Mutations in a nanobody directed at a cyanobacterial helix-turn-helix domain

The surface that the nanobody covers runs from the end of one helix, across a short loop, onto the start of the next, and takes in the face of a further helix nearby. It mixes acidic and hydrophobic side chains with exposed backbone. The target is a helix-turn-helix domain protein from Cyanophyceae.

Target sequence: MSRKLTPARKVAPGKILNRELEARDWTKNDLAERMGYSVEIIEAILKGDQEITTEIANDLGKSLETSADVWINLENNYRSELDNQARTVKINNM

Starting nanobody: QVQLQESGGGLVQAGGSLRLSCAASGNISSIRWMGWYRQAPGKEREFVAAINDYGTTFYADSVKGRFTISRDNAKNTVYLQMNSLKPEDTAVYYCASGANYYWGQGTQVTVSS

Computed backbone of the complex, before any changes:
């Protein structure tokens, strides 16, 4: 009997960031002002439409007083999950 | 008050290049970012690129790898280098800045096939 693997679940970095804003009682505009970003770019990060690059992770770390590595690791784990799902779909379509 | 002045628009053949400039003046000490938006006829204004006071850059997916934003801090000016232009890049390009979205008057870019 073949073992059915459950895909690993990785949380999109934007969901974590949204929880951080809620915990701090910050609006999207508050974060935008702290980071020096337009609010549209903050919205794109929250939706996952903007990849969290190393530069963005550094800016997040400064504004949230976290390490930049928190955001880099969240993004890398999320990308790794997306790659696994794409590979799984490709195998299943064979 | 912040005034933004665009320049560098024009007519170019597909595959060509243009460089847009946006100079900021007025109360510019509070500006944390500057960027570019564009609006084609019958479409909503869309984000193109931005750069903040740390030098972090952002690009719309449709322009990544073709457009490059940069800034000259001494001149309070941002530039948009647009390479490999396509007819779908035809639009009025607006410079934008600040939390309240100060806008320039726009510069037309027309890419002919």
């Amino acid at each position: 009997m073949s073992r059915k693997l459950t895909p690993a679940r990785k949380v999109a970095p934007g969901k974590i960031l949204n929880r951080e804003l809620e915990a701090r009682d910050w609006t999207k505009n508050d974060l935008a002002e702290r980071m020096g970003y337009s609010v549209e770019i903050i919205e794109a990060i929250l939706k996952g439409d903007q990849e969290i690059t190393t530069e963005i992770a550094n800016d997040l770390g400064k504004s949230l007083e976290t390490s930049a590595d928190v955001w880099i690791n969240l993004e890398n784990n999320y990308r790794s999950e997306l790659d696994n799902q794409a590979r799984t779909v490709k195998i299943n379509n064979m | 008050q912040v005034q933004l002045q665009e320049s560098g628009g024009g007519l170019v053949q597909a595959g060509g290049s243009l460089r847009l400039s946006c100079a900021a003046s007025g109360n510019i000490s509070s500006i944390r970012w500057m960027g570019w938006y564009r609006q084609a006829p019958g479409k909503e204004r869309e984000f193109v690129a931005a750069i903040n006071d740390y030098g972090t850059t952002f690009y719309a997916d449709s322009v990544k790898g073709r457009f490059t934003i940069s800034r000259d801090n001494a001149k309070n000016t941002v530039y948009l280098q647009m390479n490999s232009l396509k007819p779908e890049d035809t639009a009025v390009y607006y410079c934008a800045s600040g939390a309240n979205y100060y806008w320039g008057q726009g510069t037309q870019v027309t890419v002919s096939s």

All structures here are predictions, and every verdict on binding is computed from their interfaces rather than measured. Residues are numbered sequentially along each chain, without an antibody numbering scheme.

At the start, the binder's CDR1 lies over target Glu33 and the loop from Gly36 to Ser38. CDR2 reaches from target Met35 and Tyr37 to Ile56 and Asp59, CDR3 touches Val39, and the framework meets Glu40 and Ile41. Each trial mutates the incumbent, the best design so far, and is compared with it.

Trial 1 changes phenylalanine 58 to tyrosine in CDR2 and tyrosine 101 to arginine in CDR3. Binder Phe58 rests against target Tyr37, Ile41 and Ile56, and binder Tyr101 against target Val39. The variant ranks worse, and no reliable complex is predicted. Both mutations bring polar groups to hydrophobic contacts, and either could be responsible.

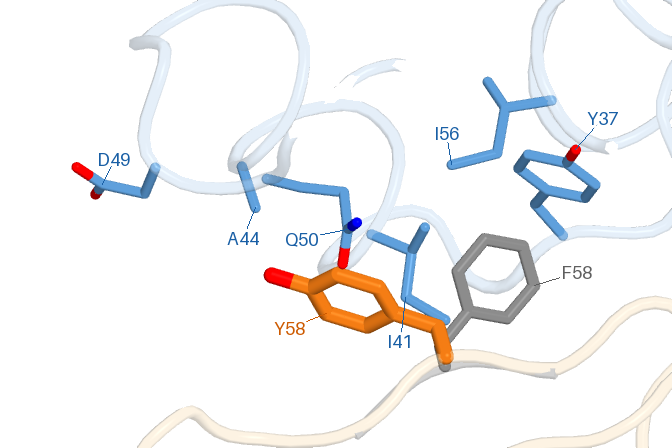
Phenylalanine 58 to tyrosine, overlaid on the earlier pose near target Tyr37, Ile41 and Ile56, with the old side chain gray, the new one orange and target residues blue. Throughout, dashed lines are the polar contacts of just the one model drawn; the text goes by what most predictions agree on, which may be fewer bonds.

Trial 2 changes only phenylalanine 58 to histidine, on the same patch of target Tyr37, Ile41 and Ile56. Computed binding goes down, and the binder's placement becomes uncertain. The smaller, more polar imidazole is probably a poor partner for these largely nonpolar side chains.

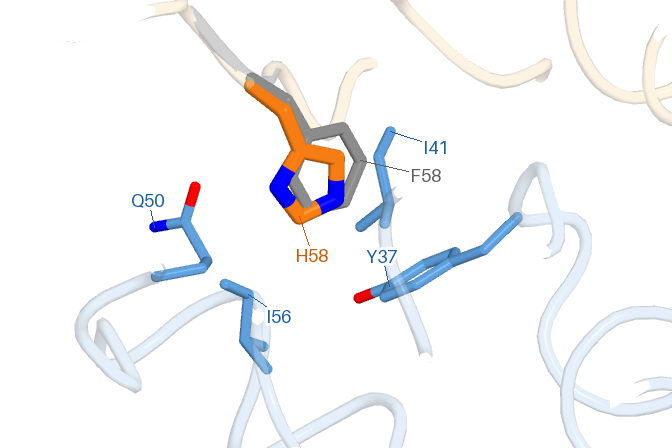
Phenylalanine 58 to histidine, overlaid on the earlier pose beside target Tyr37, Ile41 and Ile56.

Trial 3 combines alanine 50 to glycine with threonine 57 to serine, both in CDR2. The old residues only graze target Ile41 and Glu55, respectively. This design ranks better and becomes the incumbent. Neither new residue keeps a steady hold on the target, but binder Phe58 now also reaches target Gln50. Trimming the side chains may let the loop settle differently, although the contacts do not show which mutation matters.

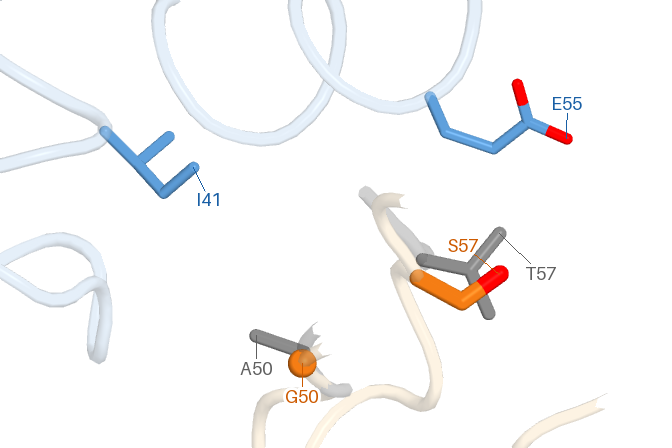
Alanine 50 to glycine and threonine 57 to serine, with target Ile41 and Glu55.

Trial 4 changes phenylalanine 58 to methionine and asparagine 100 to lysine. In the incumbent, Phe58 covers target Tyr37, Ile41, Gln50 and Ile56, while Asn100 of CDR3 hydrogen-bonds to target Glu40. The variant is expected to be a much weaker binder, with no dependable pose. Methionine may be too flexible for the patch, or lysine too long to replace the asparagine despite its complementary charge.

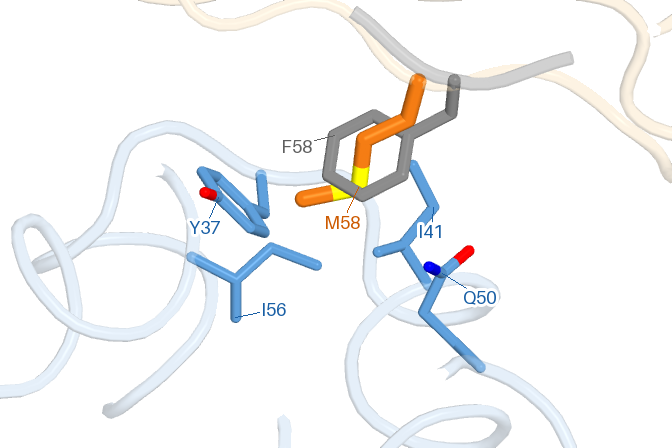
Phenylalanine 58 to methionine, with target Tyr37, Ile41, Gln50 and Ile56.

Trial 5 pairs arginine 32 to lysine in CDR1 with threonine 56 to lysine in CDR2. Binder Arg32 hydrogen-bonds to the backbone of target Glu33 and Arg34 and lies on Gly36, and binder Thr56 hydrogen-bonds to target Asp59. Computed binding falls sharply, and the model cannot settle on a complex. Lysine keeps arginine's charge but lacks the broad guanidinium group suited to bridging carbonyls at a helix end. At position 56 it may overshoot the aspartate.

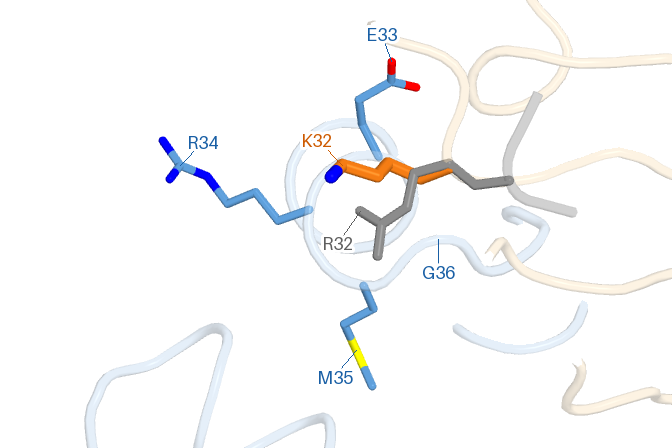
Arginine 32 to lysine, with target Glu33, Arg34, Met35 and Gly36.

Trial 6 changes asparagine 52 to tyrosine. This CDR2 residue hydrogen-bonds to the backbone of target Met35 and sits against Gly36 and Tyr37. The mutation is predicted to destabilize the complex severely, and no trustworthy pose remains. A small amide lying so close to the target's backbone probably leaves no room for an aromatic ring, which would also forfeit its hydrogen bond.

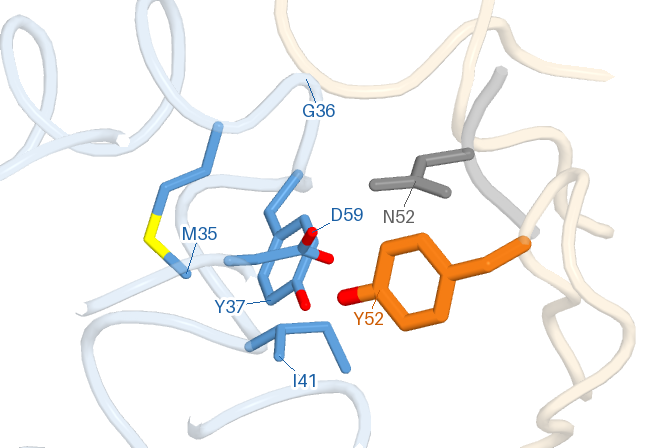
Asparagine 52 to tyrosine, with target Met35, Gly36, Tyr37 and Asp59.

Trial 7 changes tyrosine 54 to isoleucine and threonine 56 to asparagine in CDR2. The tyrosine leans on target Asp59 and Lys62, and the threonine hydrogen-bonds to Asp59. The pair ranks far lower and yields no credible pose. Isoleucine offers less surface than the ring, and asparagine holds its polar group farther out than threonine does, so either might disturb the contact with this helix.

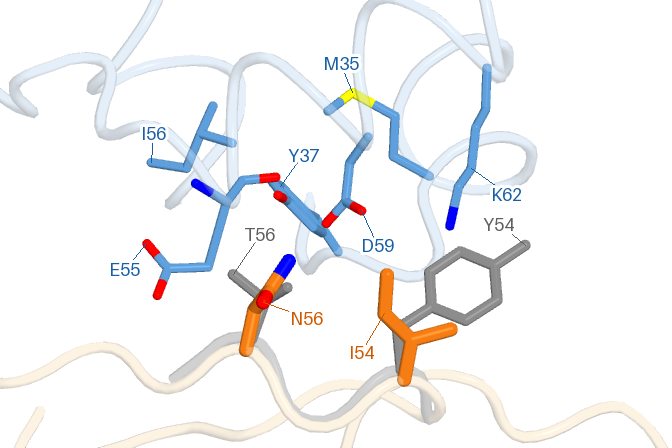
Threonine 56 to asparagine and tyrosine 54 to isoleucine, overlaid on the earlier pose near target Glu55, Asp59 and Lys62.

Trial 8 changes tyrosine 54 to leucine alone, again opposite target Asp59 and Lys62. Computed binding is essentially unchanged, and the incumbent stays. Leucine only brushes those residues, so the tyrosine's packing seems to contribute little. This casts suspicion on the mutation at position 56 in trial 7, although leucine and isoleucine differ in shape.

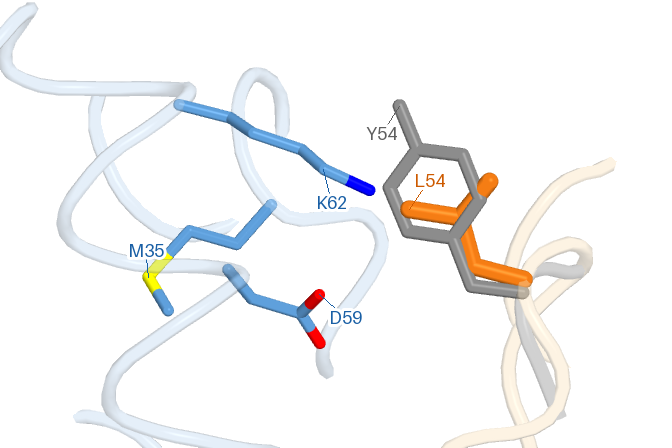
Tyrosine 54 to leucine, with target Met35, Asp59 and Lys62.

Trial 9 joins tryptophan 33 to phenylalanine with serine 57 to isoleucine. Trp33 of CDR1 spreads over target Gly36, Tyr37, Ser38 and Ile41, whereas binder Ser57 has no lasting contact. The result ranks far worse, and its binding mode is unresolved. Phenylalanine gives up ring area and a polar group, while a bulky isoleucine could distort CDR2. The effects cannot be separated.

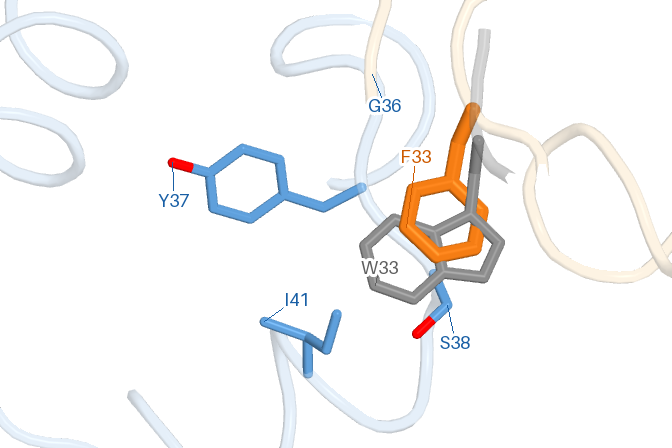
Tryptophan 33 to phenylalanine, with target Gly36, Tyr37, Ser38 and Ile41.

Trial 10 changes arginine 32 to histidine and tryptophan 33 to serine. Together these CDR1 residues hold the backbone of target Glu33 and Arg34 and cover the loop that follows. A much weaker binder is expected, and the prediction finds no convincing placement. Histidine is probably too short to reach the backbone as arginine does, and serine replaces almost none of the indole's surface.

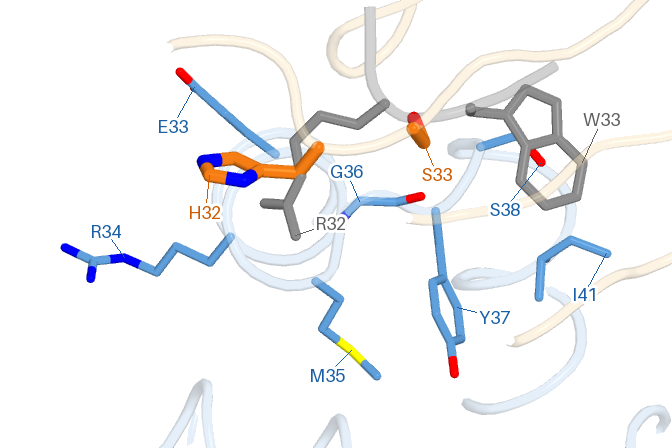
Tryptophan 33 to serine and arginine 32 to histidine, with target Glu33 through Ser38 and Ile41.

Trial 11 changes tyrosine 54 to tryptophan and phenylalanine 58 to isoleucine. Binder Tyr54 touches target Asp59 and Lys62, and binder Phe58 touches target Tyr37, Ile41, Gln50 and Ile56. Computed binding goes up greatly, and both mutations enter the incumbent. Trp54 keeps the tyrosine's partners and adds target Met35. Ile58 gives up Gln50 but retains the hydrophobic patch, and binder Thr56 now also presses on target Glu55. The larger indole and the compact, branched isoleucine plausibly let CDR2 fit more closely, but neither can be credited alone.

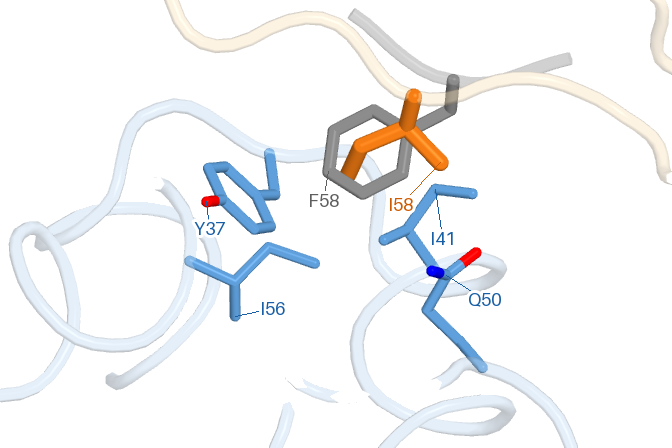
Phenylalanine 58 to isoleucine, with target Tyr37, Ile41, Gln50 and Ile56.

Trial 12 changes tryptophan 33 to leucine and returns tryptophan 54 to tyrosine. The first covers target Gly36 to Ser38 and Ile41, and the second lies on target Met35, Asp59 and Lys62. The variant ranks far lower, without a well-defined complex. Since tyrosine at position 54 supported a pose in earlier designs, the loss of a flat ring at position 33 is the likelier cause, though this is not isolated.

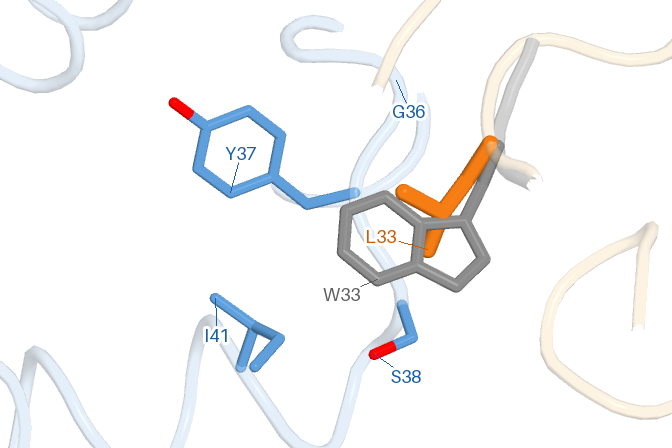
Tryptophan 33 to leucine, overlaid on the earlier pose beside target Gly36, Tyr37, Ser38 and Ile41.

Trial 13 changes threonine 56 to serine and tyrosine 59 to valine in CDR2. The threonine packs against target Glu55 and hydrogen-bonds to Asp59, while the tyrosine just skims target Gln50. These mutations are predicted to destabilize the complex greatly. Binder Ser56 keeps the hydrogen bond but loses the packing, Val59 makes no steady contact, and the backbone of Ser57 gains a hydrogen bond to target Glu55. Such modest shifts hardly explain the size of the drop. Threonine's methyl group may matter, or the tyrosine may support the nanobody's own structure.

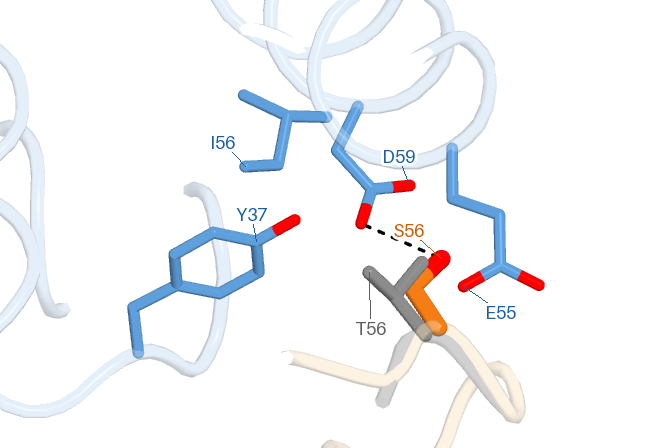
Threonine 56 to serine, with target Tyr37, Glu55, Ile56 and Asp59.

Trial 14 changes tryptophan 33 to tyrosine, where the indole lies across target Gly36, Tyr37, Ser38 and Ile41. The design ranks higher and takes over as the incumbent. Tyr33 lets go of Gly36 but keeps the other contacts, and CDR3 makes new hydrogen bonds. Binder Ala99 pairs backbone to backbone with target Val39, Asn100 bonds to target Asn29, and Tyr101 to target Ser38. The narrower ring probably preserves aromatic packing while allowing CDR3 to draw closer.

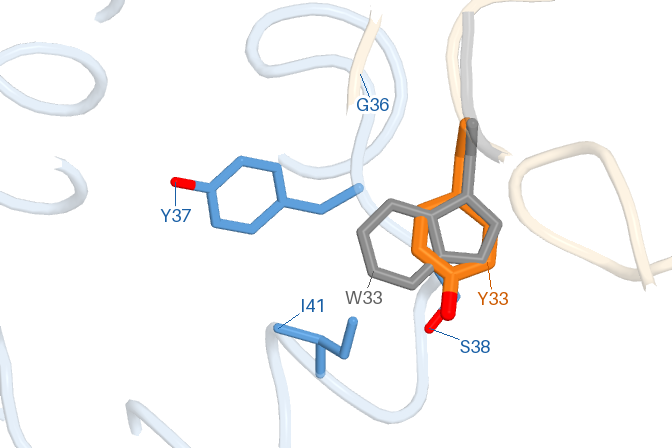
Tryptophan 33 to tyrosine, with target Gly36, Tyr37, Ser38 and Ile41.

Trial 15 changes arginine 32 to methionine and asparagine 100 to leucine. The arginine hydrogen-bonds to the backbone of target Glu33 and Arg34, and the asparagine to target Asn29. Computed binding drops steeply, leaving no reliable pose. Each replacement is roughly the size of the original but cannot donate a side-chain hydrogen bond, which suggests that at least one of these sites needs polar chemistry.

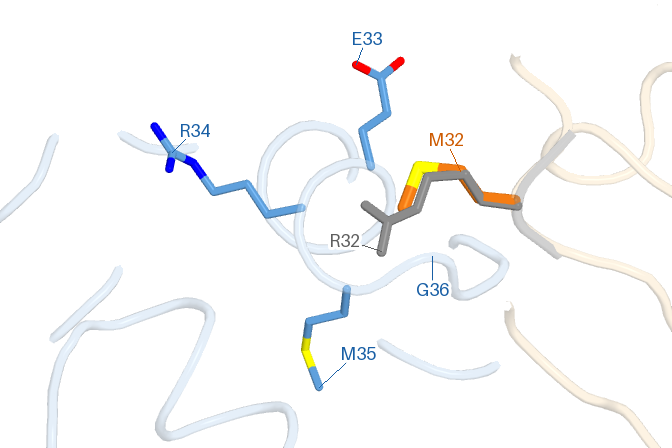
Arginine 32 to methionine, overlaid on the earlier pose near target Glu33, Arg34 and Gly36.

Trial 16 changes tyrosine 33 to phenylalanine and isoleucine 58 to phenylalanine. Both old residues touch target Tyr37 and Ile41, with Tyr33 also on Ser38 and Ile58 on Ile56. The variant is expected to be a weaker binder. The new rings keep the same partners, but binder Phe47 leaves target Ile41, and the hydrogen bonds from binder Asn52 to target Asp59 and from binder Ala99 to target Val39 disappear. Extra bulk at position 58 or the missing hydroxyl at position 33 may shift the binder enough to loosen these neighbors.

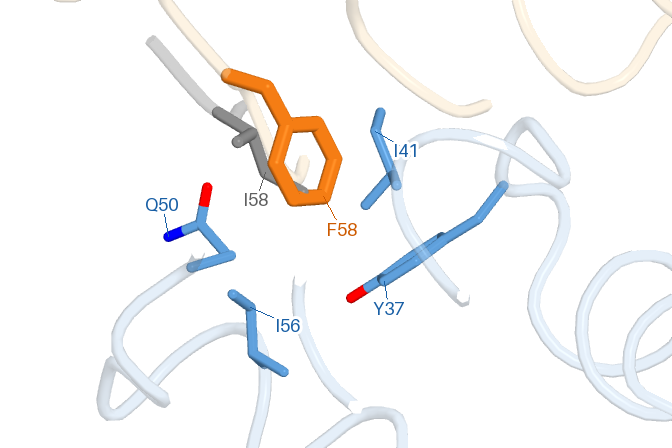
Isoleucine 58 to phenylalanine, with target Tyr37, Ile41, Gln50 and Ile56.

Trial 17 changes asparagine 52 to histidine and tyrosine 101 to phenylalanine. Binder Asn52 links the backbone of target Met35 to Asp59 while resting on Gly36 and Tyr37. Binder Tyr101 both packs against and hydrogen-bonds to target Ser38 and Glu40. The pair ranks far worse, and the pose is in doubt. Histidine may crowd position 52, as tyrosine seems to, and phenylalanine has no hydroxyl to offer Ser38 or Glu40.

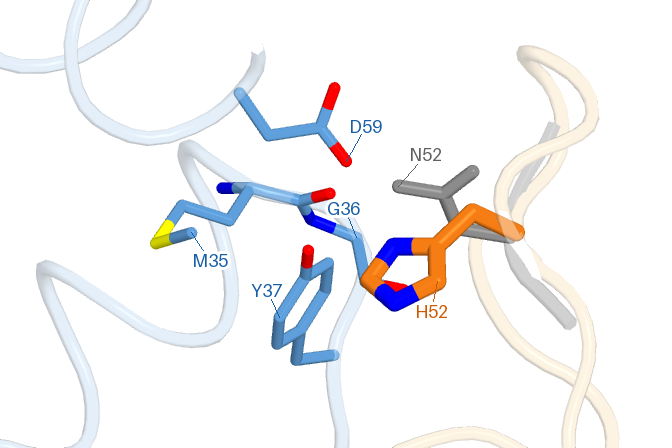
Asparagine 52 to histidine, overlaid on the earlier pose near target Met35, Gly36, Tyr37 and Asp59.

Trial 18 changes asparagine 52 to serine and alanine 99 to methionine. The asparagine bridges target Met35 and Asp59, and the alanine's backbone bonds to that of target Val39. Computed binding goes down by a wide margin, and no firm complex emerges. Serine is probably too short to form the bridge, and methionine could obstruct the close approach that backbone pairing requires.

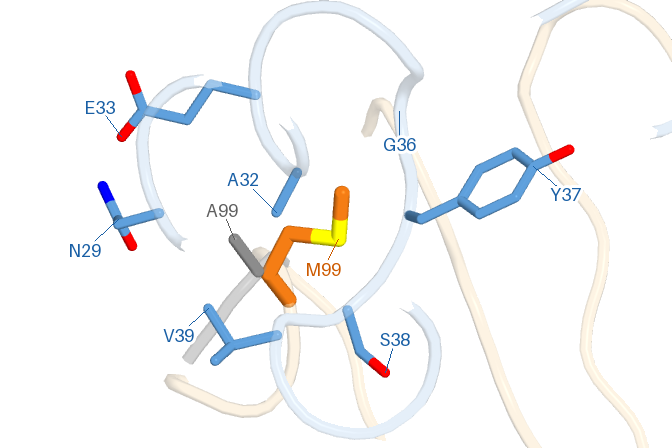
Alanine 99 to methionine, overlaid on the earlier pose near target Asn29, Ala32, Ser38 and Val39.

Trial 19 changes tyrosine 33 to glutamine and tyrosine 101 to asparagine. The first ring lies on target Tyr37, Ser38 and Ile41, and the second engages Ser38 and Glu40. The design ranks far lower. Binder Gln33 touches only target Gly36, Asn101 has no stable contact, and Ala99 and Asn100 lose their hydrogen bonds, although Thr56 gains contact with target Tyr37. Amides apparently cannot supply the packing of these rings, at one position or both.

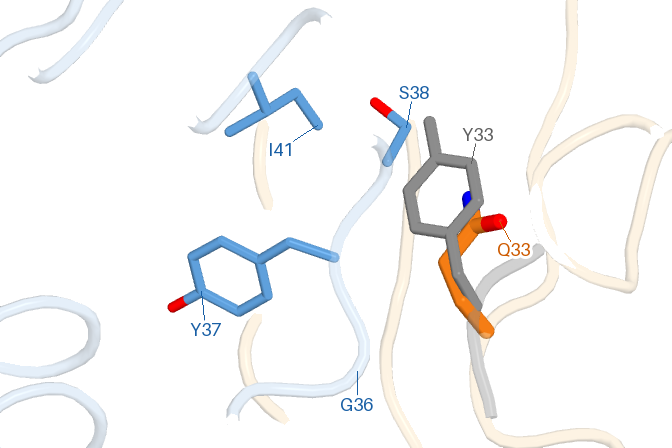
Tyrosine 33 to glutamine, with target Gly36, Tyr37, Ser38 and Ile41.

The best design overall is that of trial 14, which carries Tyr33, Gly50, Trp54, Ser57 and Ile58. It ranks far better than the starting nanobody, and its interface is predicted with confidence.

Final nanobody: QVQLQESGGGLVQAGGSLRLSCAASGNISSIRYMGWYRQAPGKEREFVAGINDWGTSIYADSVKGRFTISRDNAKNTVYLQMNSLKPEDTAVYYCASGANYYWGQGTQVTVSS

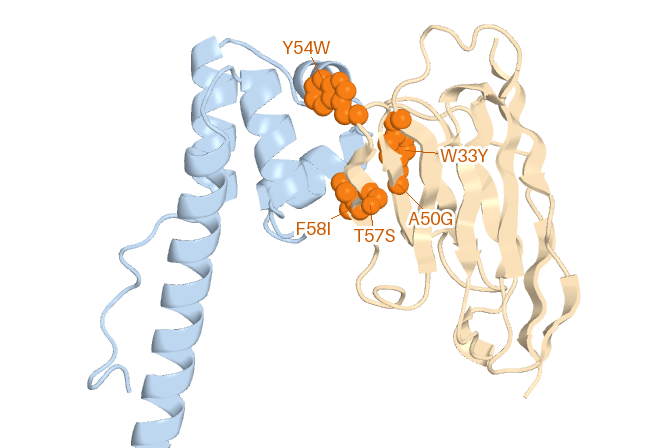
The final complex, with the target pale blue, the binder pale orange and the side chains that differ from the start as orange spheres.

The predictions favor a binder that covers the hydrophobic patch of target Tyr37, Ile41 and Ile56 and surrounds it with well-placed hydrogen bonds. On the patch they favor tyrosine at binder position 33 and a compact nonpolar side chain, isoleucine, at 58, assisted by framework Phe47. Tryptophan at 54, favored together with Ile58, extends the packing to target Met35, Asp59 and Lys62. Small residues at 50 and 57 are likewise favored as a pair.

Among the polar contacts, the models favor keeping binder Arg32 on the backbone of target Glu33 and Arg34, Asn52 between target Met35 and Asp59, and Thr56 at target Glu55 and Asp59. In CDR3 they favor Ala99 against the backbone of target Val39, Asn100 at target Asn29, and Tyr101 at target Ser38 and Glu40. They disfavor polar rings at 58, bulky residues at 52, nonaromatic residues at 33, and lysines introduced opposite the target's acidic side chains. Most of these preferences rest on paired mutations and remain inferences. Those tested singly are the gain from Tyr33, the losses from His58 and Tyr52, and the tolerance of Leu54 in place of tyrosine.